# Mutating a minibinder against nucleoside 2-deoxyribosyltransferase

The target was nucleoside 2-deoxyribosyltransferase from Alteromonadales.

Target sequence: MKLFIRQSFTQADSGQESLVQSVIDEIRREYACADFLTGTHALNKNSFIEYFEHQMKQEFTAKSFRQYRLGLIEQCDALIFIRTSMSESGAYELAYNLHSQKPKPVFYAHWVNAPIKTTLLRELDDEYPLVYNAFNSSDDILAGLSVFFKRYDLLEVESALA

Starting binder: MSERLRRVVNLTRRFVRYYLPGISEEDLERAMEELIDALRAARETKRAIVDAGEGLAVHLKYDPKHDSVDIRIYKGGSRVSRFFAPASQLN

This is the structural model for those sequences.
């Protein structure tokens, strides 16, 4: 199972950063057999740029980075959004997936103190393969993820069939 | 009560306080007690509504296919939050 995890970095304080890292660590531990296509290979923007140019053998540009991110979405079996704040990039990647020819299932988790106020991002689960899950701790996310993976039969998906 | 039930109730309590910051502790506790009863009975009742007042309501729907409870929070007729819990863990 190939997973794309999207987390927000834009407005993180040390408490939010710790929460997000705890959530990601627990997801990786609980689903250790999964192939995580995302996760920071770098701690900051500059070290990611160096990683990107080395691994992709391409100059880091807005175009090359966008193609890279969207390519990972096309490879994944599911997307996991961990939203602790508003993110333009998160909304862009979400919309790309939901309006593709074969939308991947989305687990859209939002922190209790970061409710979804933007009208275009509300009630998407009525139209798309998307599950909202409010959270305040990693346990809230793990509970919702177990339901999400059962709903979309993702625990039995082979990577070659993604 | 189970740990999962306690966490669901606590998560819901935080949302109620967020959307109803002036809610009395008496009204909040009443709504949470009703929520506990509704979550425990979800497999049997299939649906429930817990009214917290001021246009805020918590809707529960049991999904027998996945043995899960769908928890939806409405404010003024708009769904403002949603999350899920495995029903087997809500005792």
């Amino acid at each position: 199972m190939k997973l794309f995890i999207r987390q927000s970095f834009t407005q993180a304080d040390s408490g939010q950063e710790s929460l997000v890292q705890s959530v990601i660590d627990e997801i990786r531990r609980e689903y250790a057999c999964a192939d995580f296509l995302t996760g920071t290979h770098a701690l900051n923007k500059n070290s990611f740029i160096e990683y990107f140019e080395h691994q992709m053998k391409q100059e880091f540009t807005a175009k090359s980075f966008r193609q890279y991110r969207l390519g990972l979405i096309e490879q994944c079996d599911a997307l996991i959004f961990i939203r602790t704040s508003m993110s333009e990039s998160g909304a862009y990647e979400l919309a790309y997936n939901l309006h593709s020819q074969k939308p991947k299932p989305v687990f859209y988790a939002h922190w209790v103190n970061a409710p979804i106020k933007t009208t275009l991002l509300r009630e998407l689960d009525d139209e798309y393969p998307l599950v909202y899950n409010a959270f305040n701790s990693s346990d809230d996310i793990l509970a919702g993820l177990s339901v999400f993976f059962k709903r979309y039969d993702l625990l039995e998906v082979e990577s070659a069939l993604a | 009560m189970s740990e999962r039930l306690r966490r669901v109730v606590n998560l819901t309590r935080r949302f109620v306080r967020y959307y109803l910051p002036g809610i009395s502790e008496e009204d909040l506790e009443r709504a949470m007690e009703e929520l506990i009863d509704a979550l425990r009975a979800a497999r049997e009742t299939k649906r429930a509504i817990v009214d917290a007042g001021e246009g805020l309501a918590v809707h529960l729907k049991y999904d027998p296919k996945h043995d899960s409870v769908d928890i939806r929070i409405y404010k003024g007729g708009s769904r403002v939050s949603r999350f899920f819990a495995p029903a087997s863990q809500l005792n």

Every structure and binding outcome here was predicted by modelling rather than measured.

1. The S78E+F84Y variant was predicted to perform far better against the target than the starting binder. On binder strand 4, S78 had only grazed target R122, whereas E78 formed a salt bridge with it. Y84 kept the backbone hydrogen bond to target N133 and the packing against V131 and V147, but lost contact with R151. Neither mutation was tested alone, and both entered the working design.

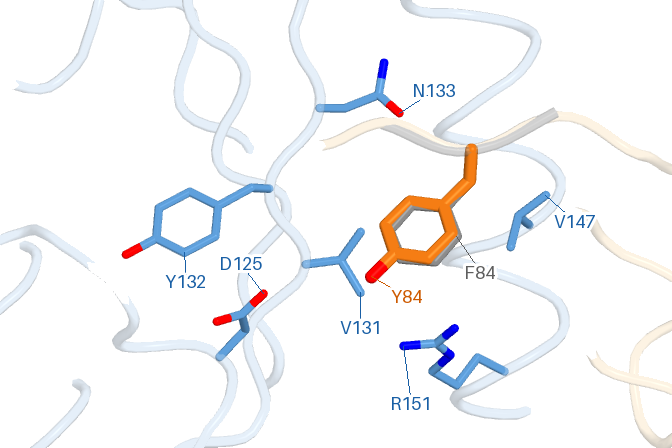
F84Y, with the old side chain gray, the new one orange, and target D125, V131, Y132, N133, V147 and R151 blue. Dashes in these pictures mark polar contacts in a single prediction; the description keeps to bonds found in a majority of the models.

2. The binder with R4E was predicted to outbind the working design. On helix 1, R4 had hydrogen-bonded to the backbone of target D139 and rested against A143, which E4 only brushed. Meanwhile, binder R7 moved its salt bridge from target D139 to D140, a rearrangement that may explain the gain. R4E was kept.

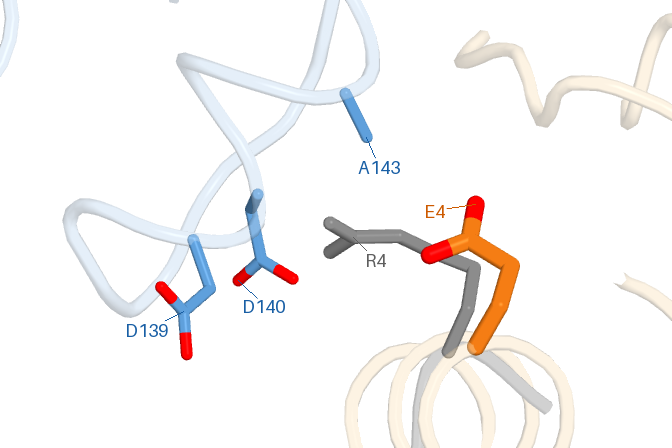
R4E with target D139, D140 and A143.

3. The R7N form was modelled to grip the target far less tightly. R7 had lain against target D139 and D140, pairing its charge with D140, while the short, neutral asparagine hardly reached either. Binder E3 also came close to the like-charged D139. In this background, a positive charge beside the acidic pair apparently mattered, and R7 stayed.

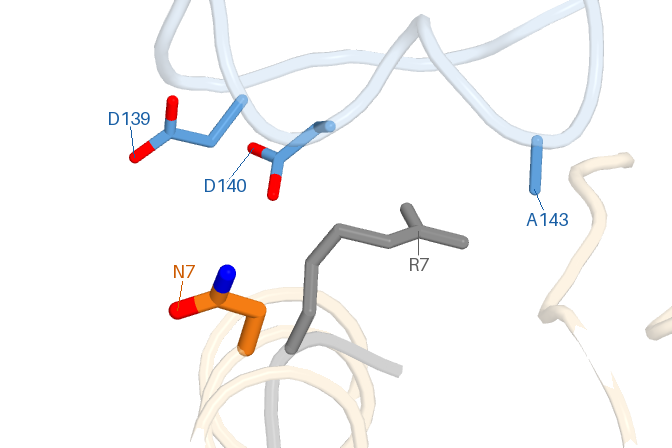
R7N beside target D139, D140 and A143.

4. The R7N+S81W change seemed to hurt predicted binding badly. Binder R7 had paired with target D140, and S81 on strand 4 had hydrogen-bonded to target H110. The variant could not be placed reliably on the target, so its contacts and the tryptophan's share of the loss were unknown. Both mutations were dropped.

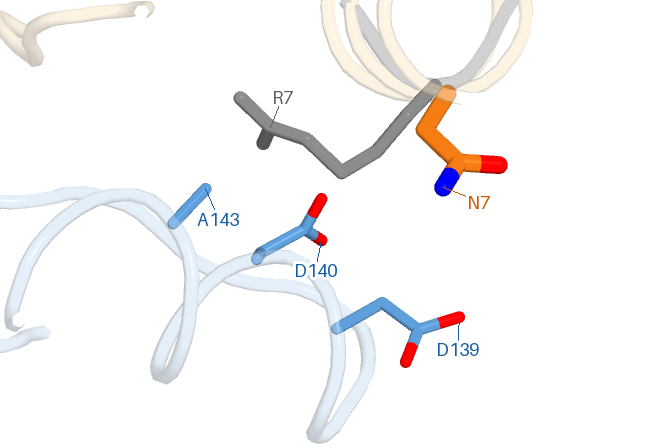
R7N with target D139, D140 and A143, the variant overlaid on the earlier design's pose.

5. The R14E+H66L variant performed better than the working design in the predictions. Like the histidine it replaced, loop residue L66 lay against target K150 and R151, and it added a backbone hydrogen bond to K150. Leucine may suit the long hydrocarbon stems of those side chains. On helix 1, E14 kept contact with target V112 but gave up packing against N136. Both were carried forward, their separate contributions unresolved.

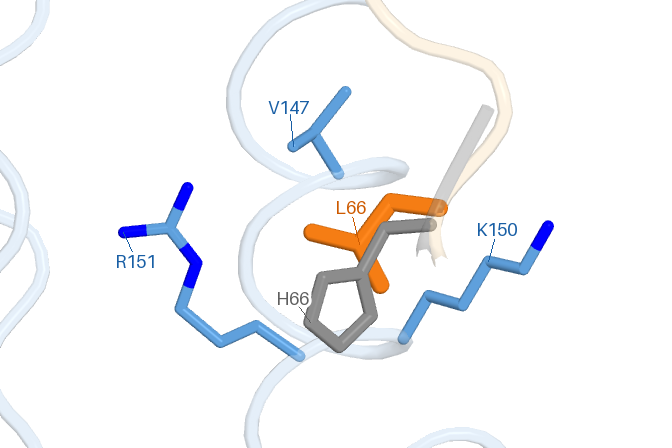
H66L with target V147, K150 and R151.

6. The binder with E4D+F83Y matched the working design in computed binding. D4 lost the faint touch on target A143, while Y83 covered target N133 and A134 as phenylalanine had, gaining no evident partner for its hydroxyl. Elsewhere, some packing was added, but binder S81 lost its hydrogen bond to target H110. Neither mutation was kept.

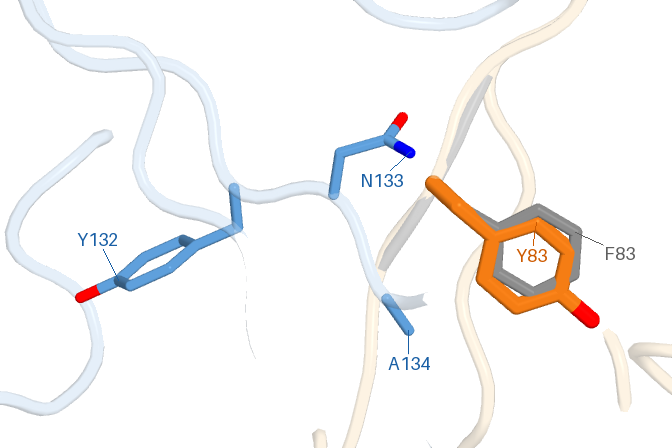
F83Y with target Y132, N133 and A134.

7. The R7E+Y19I form was expected to hold the target less tightly. E7 gave up the salt bridge to target D140 and put a negative charge beside D139, while I19 lost a marginal contact with target P115. Repulsion was a plausible cause, although the mutations were not separated and the bond from binder S81 to target H110 also disappeared. The pair was discarded.

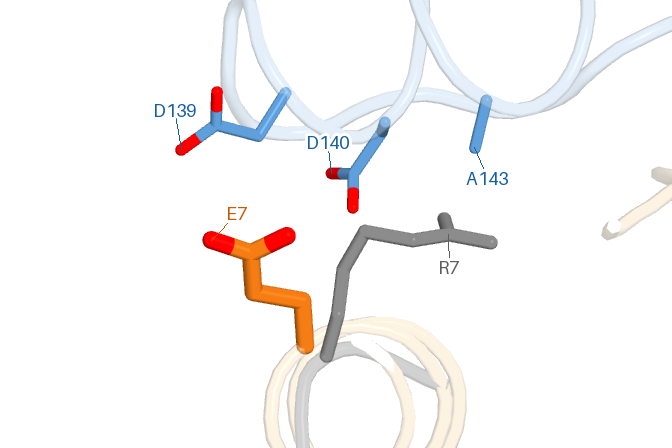
R7E with target D139, D140 and A143.

8. The F15L+A85V change seemed to help predicted binding. On helix 1, the smaller L15 still met target V112 and A134 but no longer H110. On strand 4, A85 had skimmed target V147, and V85 skimmed A143 as well. Binder R79 gained a salt bridge to target D126, while binder Y84 and P86 settled against target R151 and A143, respectively. The benefit may therefore have come from better seating of the strand. Both joined the working design.

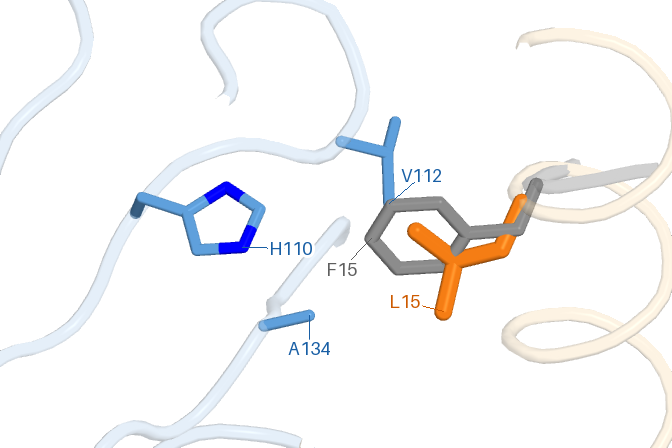
F15L with target H110, V112 and A134.

9. The E14S variant was computed to perform on par with the working design. E14 by then made only glancing contact with target V112 and N136. Serine packed against V112 without benefit, suggesting that the charge here mattered little. E14 remained.

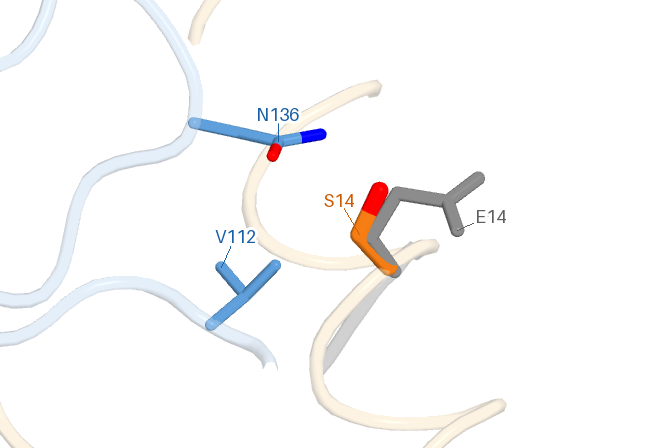
E14S with target V112 and N136.

10. The binder with E14R+E78D was predicted to match the working design. R14 turned a light touch on target N136 into packing, while the shorter D78 lost the salt bridge to target R122. Either both effects were small or they cancelled, and neither mutation was adopted.

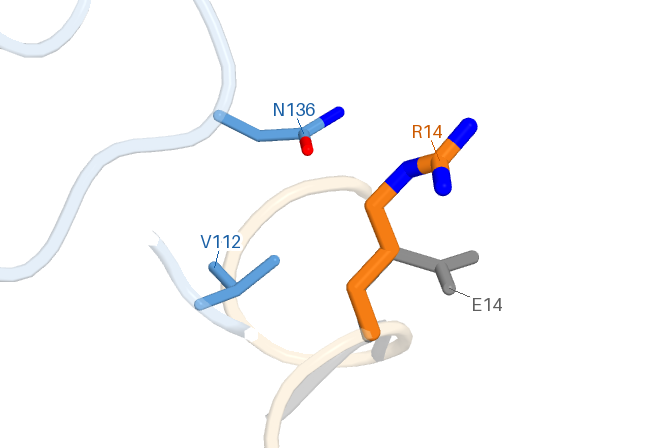
E14R with target V112 and N136.

11. The R82H+Q89W form gripped the target less tightly in the model. On strand 4, H82 preserved the backbone hydrogen bond with target A134 but lost the salt bridge to D125. In a loop, W89 leaned on target D139 and A143, where glutamine had only grazed A143. Binder R7 also switched its salt bridge from target D140 to D139, and binder S81 let go of target H110. The added packing apparently could not offset these polar changes, and the pair was rejected.

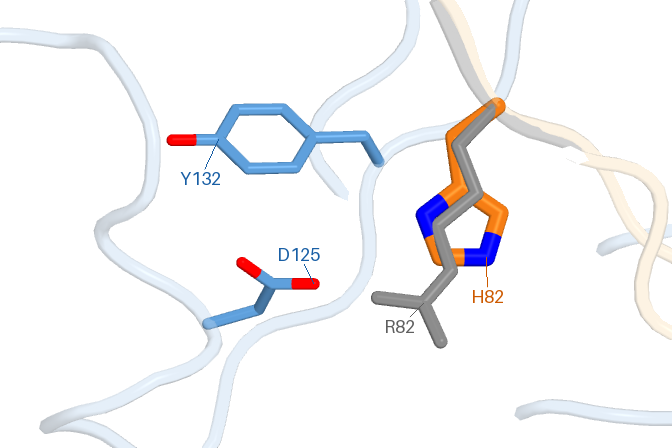
R82H with target D125 and Y132.

12. The R79I change seemed to do little to predicted binding. Isoleucine surrendered the salt bridges to target D125 and D126 and scarcely reached R122, while binder Y18 gained a hydrogen bond to target K117. The bridges may have been worth little, as is common for charges exposed to water, or the new bond compensated. R79 stayed.

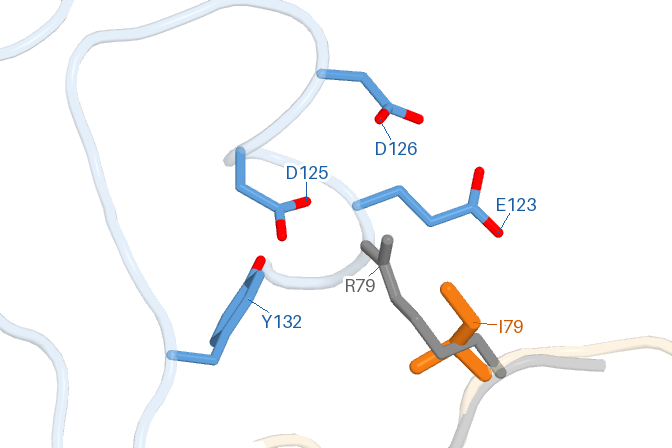
R79I with target E123, D125, D126 and Y132.

13. The R7N variant, made on the current working design, was predicted to perform on par with it. As in trial 3, the salt bridge to target D140 vanished and binder E3 approached target D139, so these contacts did not explain the different outcome. The mutations adopted in between may have reduced reliance on R7, which was nevertheless retained.

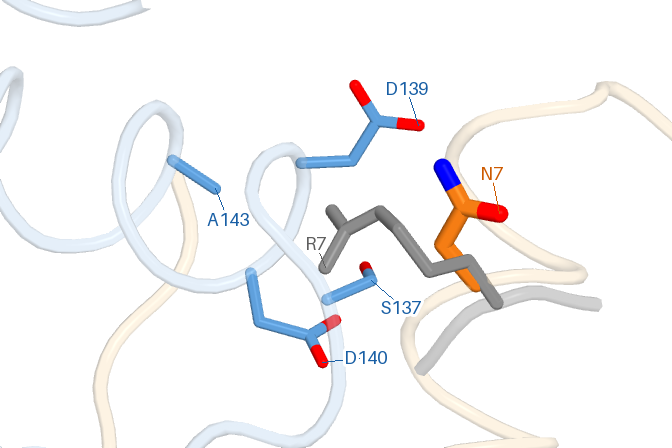
R7N with target S137, D139, D140 and A143.

14. The binder with L11F+V85M fell far short of the working design in computed binding. On helix 1, L11 had nestled against target A134, F135 and D140, and F11 reached V112 and N136 too. M85 kept only a faint contact with target A143. Binder L15, Y18 and L66 lost packing against target A134, N113 and R151, respectively. Extra bulk may have disturbed the wider fit, though neither mutation could be blamed alone. Both were dropped.

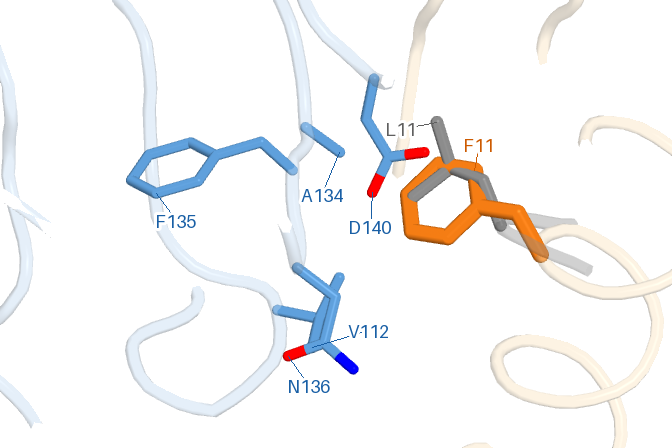
L11F with target V112, A134, F135, N136 and D140.

15. The Y18F form was expected to grip the target about as tightly as the working design. Either ring on helix 1 rested against target loop residues N113 and P115, suggesting that the hydroxyl was dispensable. Y18 was left in place.

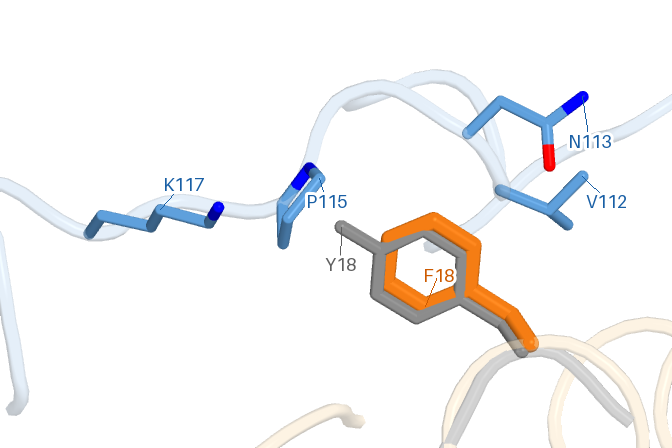
Y18F with target V112, N113, P115 and K117.

16. The L11K change appeared to hurt modelled binding. Lysine lost leucine's contact with target F135 and hydrogen-bonded to the backbone of A134. At the same time, the backbone bonds from binder R82 to target A134 and from binder Y84 to target N133 disappeared. The charged group may have competed with strand 4 for the target's backbone. L11 was retained.

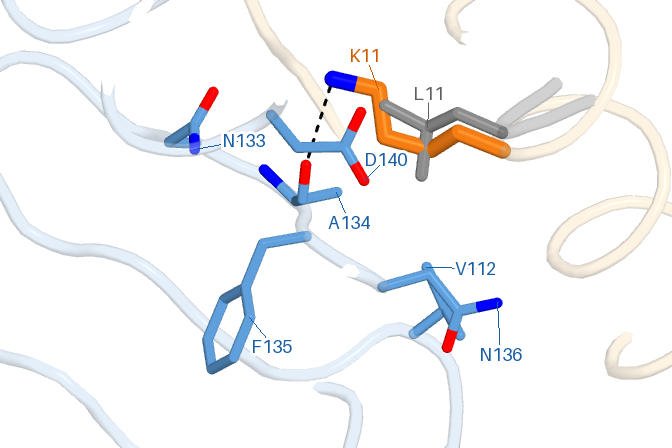
L11K with target V112, N133, A134, F135, N136 and D140.

17. The E14D+E78H variant performed about as well as the working design in the predictions. D14 turned glancing contacts into packing against target V112 and a hydrogen bond to N136, while H78 lost the salt bridge to target R122. These effects may have been minor or offsetting, and neither mutation was kept.

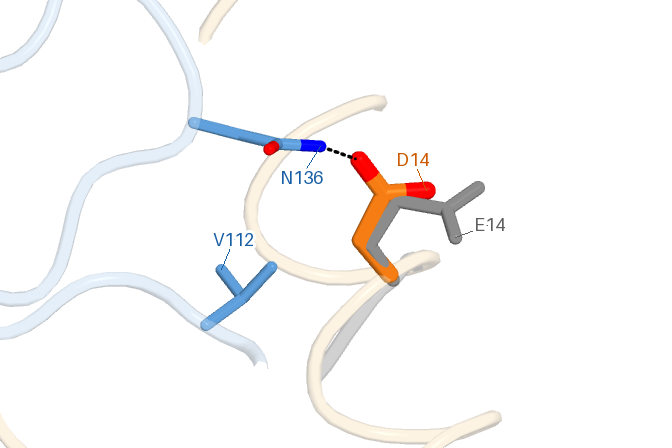
E14D with target V112 and N136.

The best design overall came from trial 8 and carried R4E+R14E+F15L+H66L+S78E+F84Y+A85V. It was predicted to bind far better than the start, with a confidently modelled interface.

Final binder: MSEELRRVVNLTRELVRYYLPGISEEDLERAMEELIDALRAARETKRAIVDAGEGLAVHLKYDPKLDSVDIRIYKGGERVSRFYVPASQLN

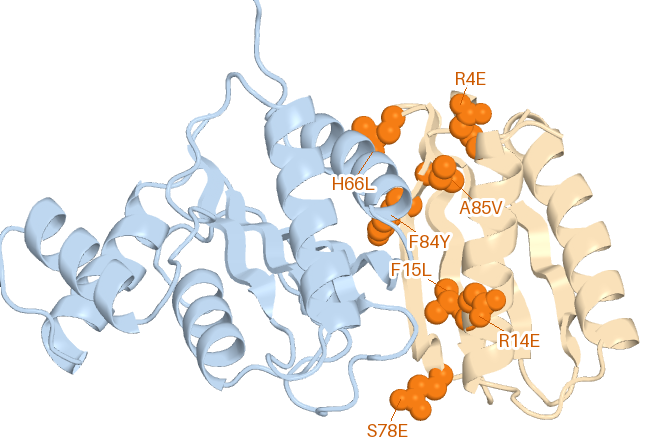
The final complex, with the target pale blue, the binder pale orange, and side chains that differ from the start as orange spheres.

The predictions favored a binder whose strand 4 made backbone hydrogen bonds from positions 82 and 84 to target N133 and A134. Along that strand, the best design had aromatic rings at 83 and 84, an arginine at 82 for target D125, a serine at 81 for target H110, and a proline at 86 against target A143 and V147. On helix 1, they favored moderately sized hydrophobic residues, L11 and L15, over target V112, A134 and F135, along with glutamate over arginine at 4. Arginine at 7 suited target D140, although its importance depended on the background. Binder L66, against target K150 and R151, was favored as part of a pair, as were L15, E78, Y84 and V85.

Binder position 14 tolerated varied side chains, 18 accepted either ring tried, and the salt bridges at 78 and 79 could be lost in the variants tested. The predictions argued against lysine at 11 and, on the evidence of paired mutations, against extra bulk at 11 and 85, a negative charge at 7, and giving up the arginine at 82.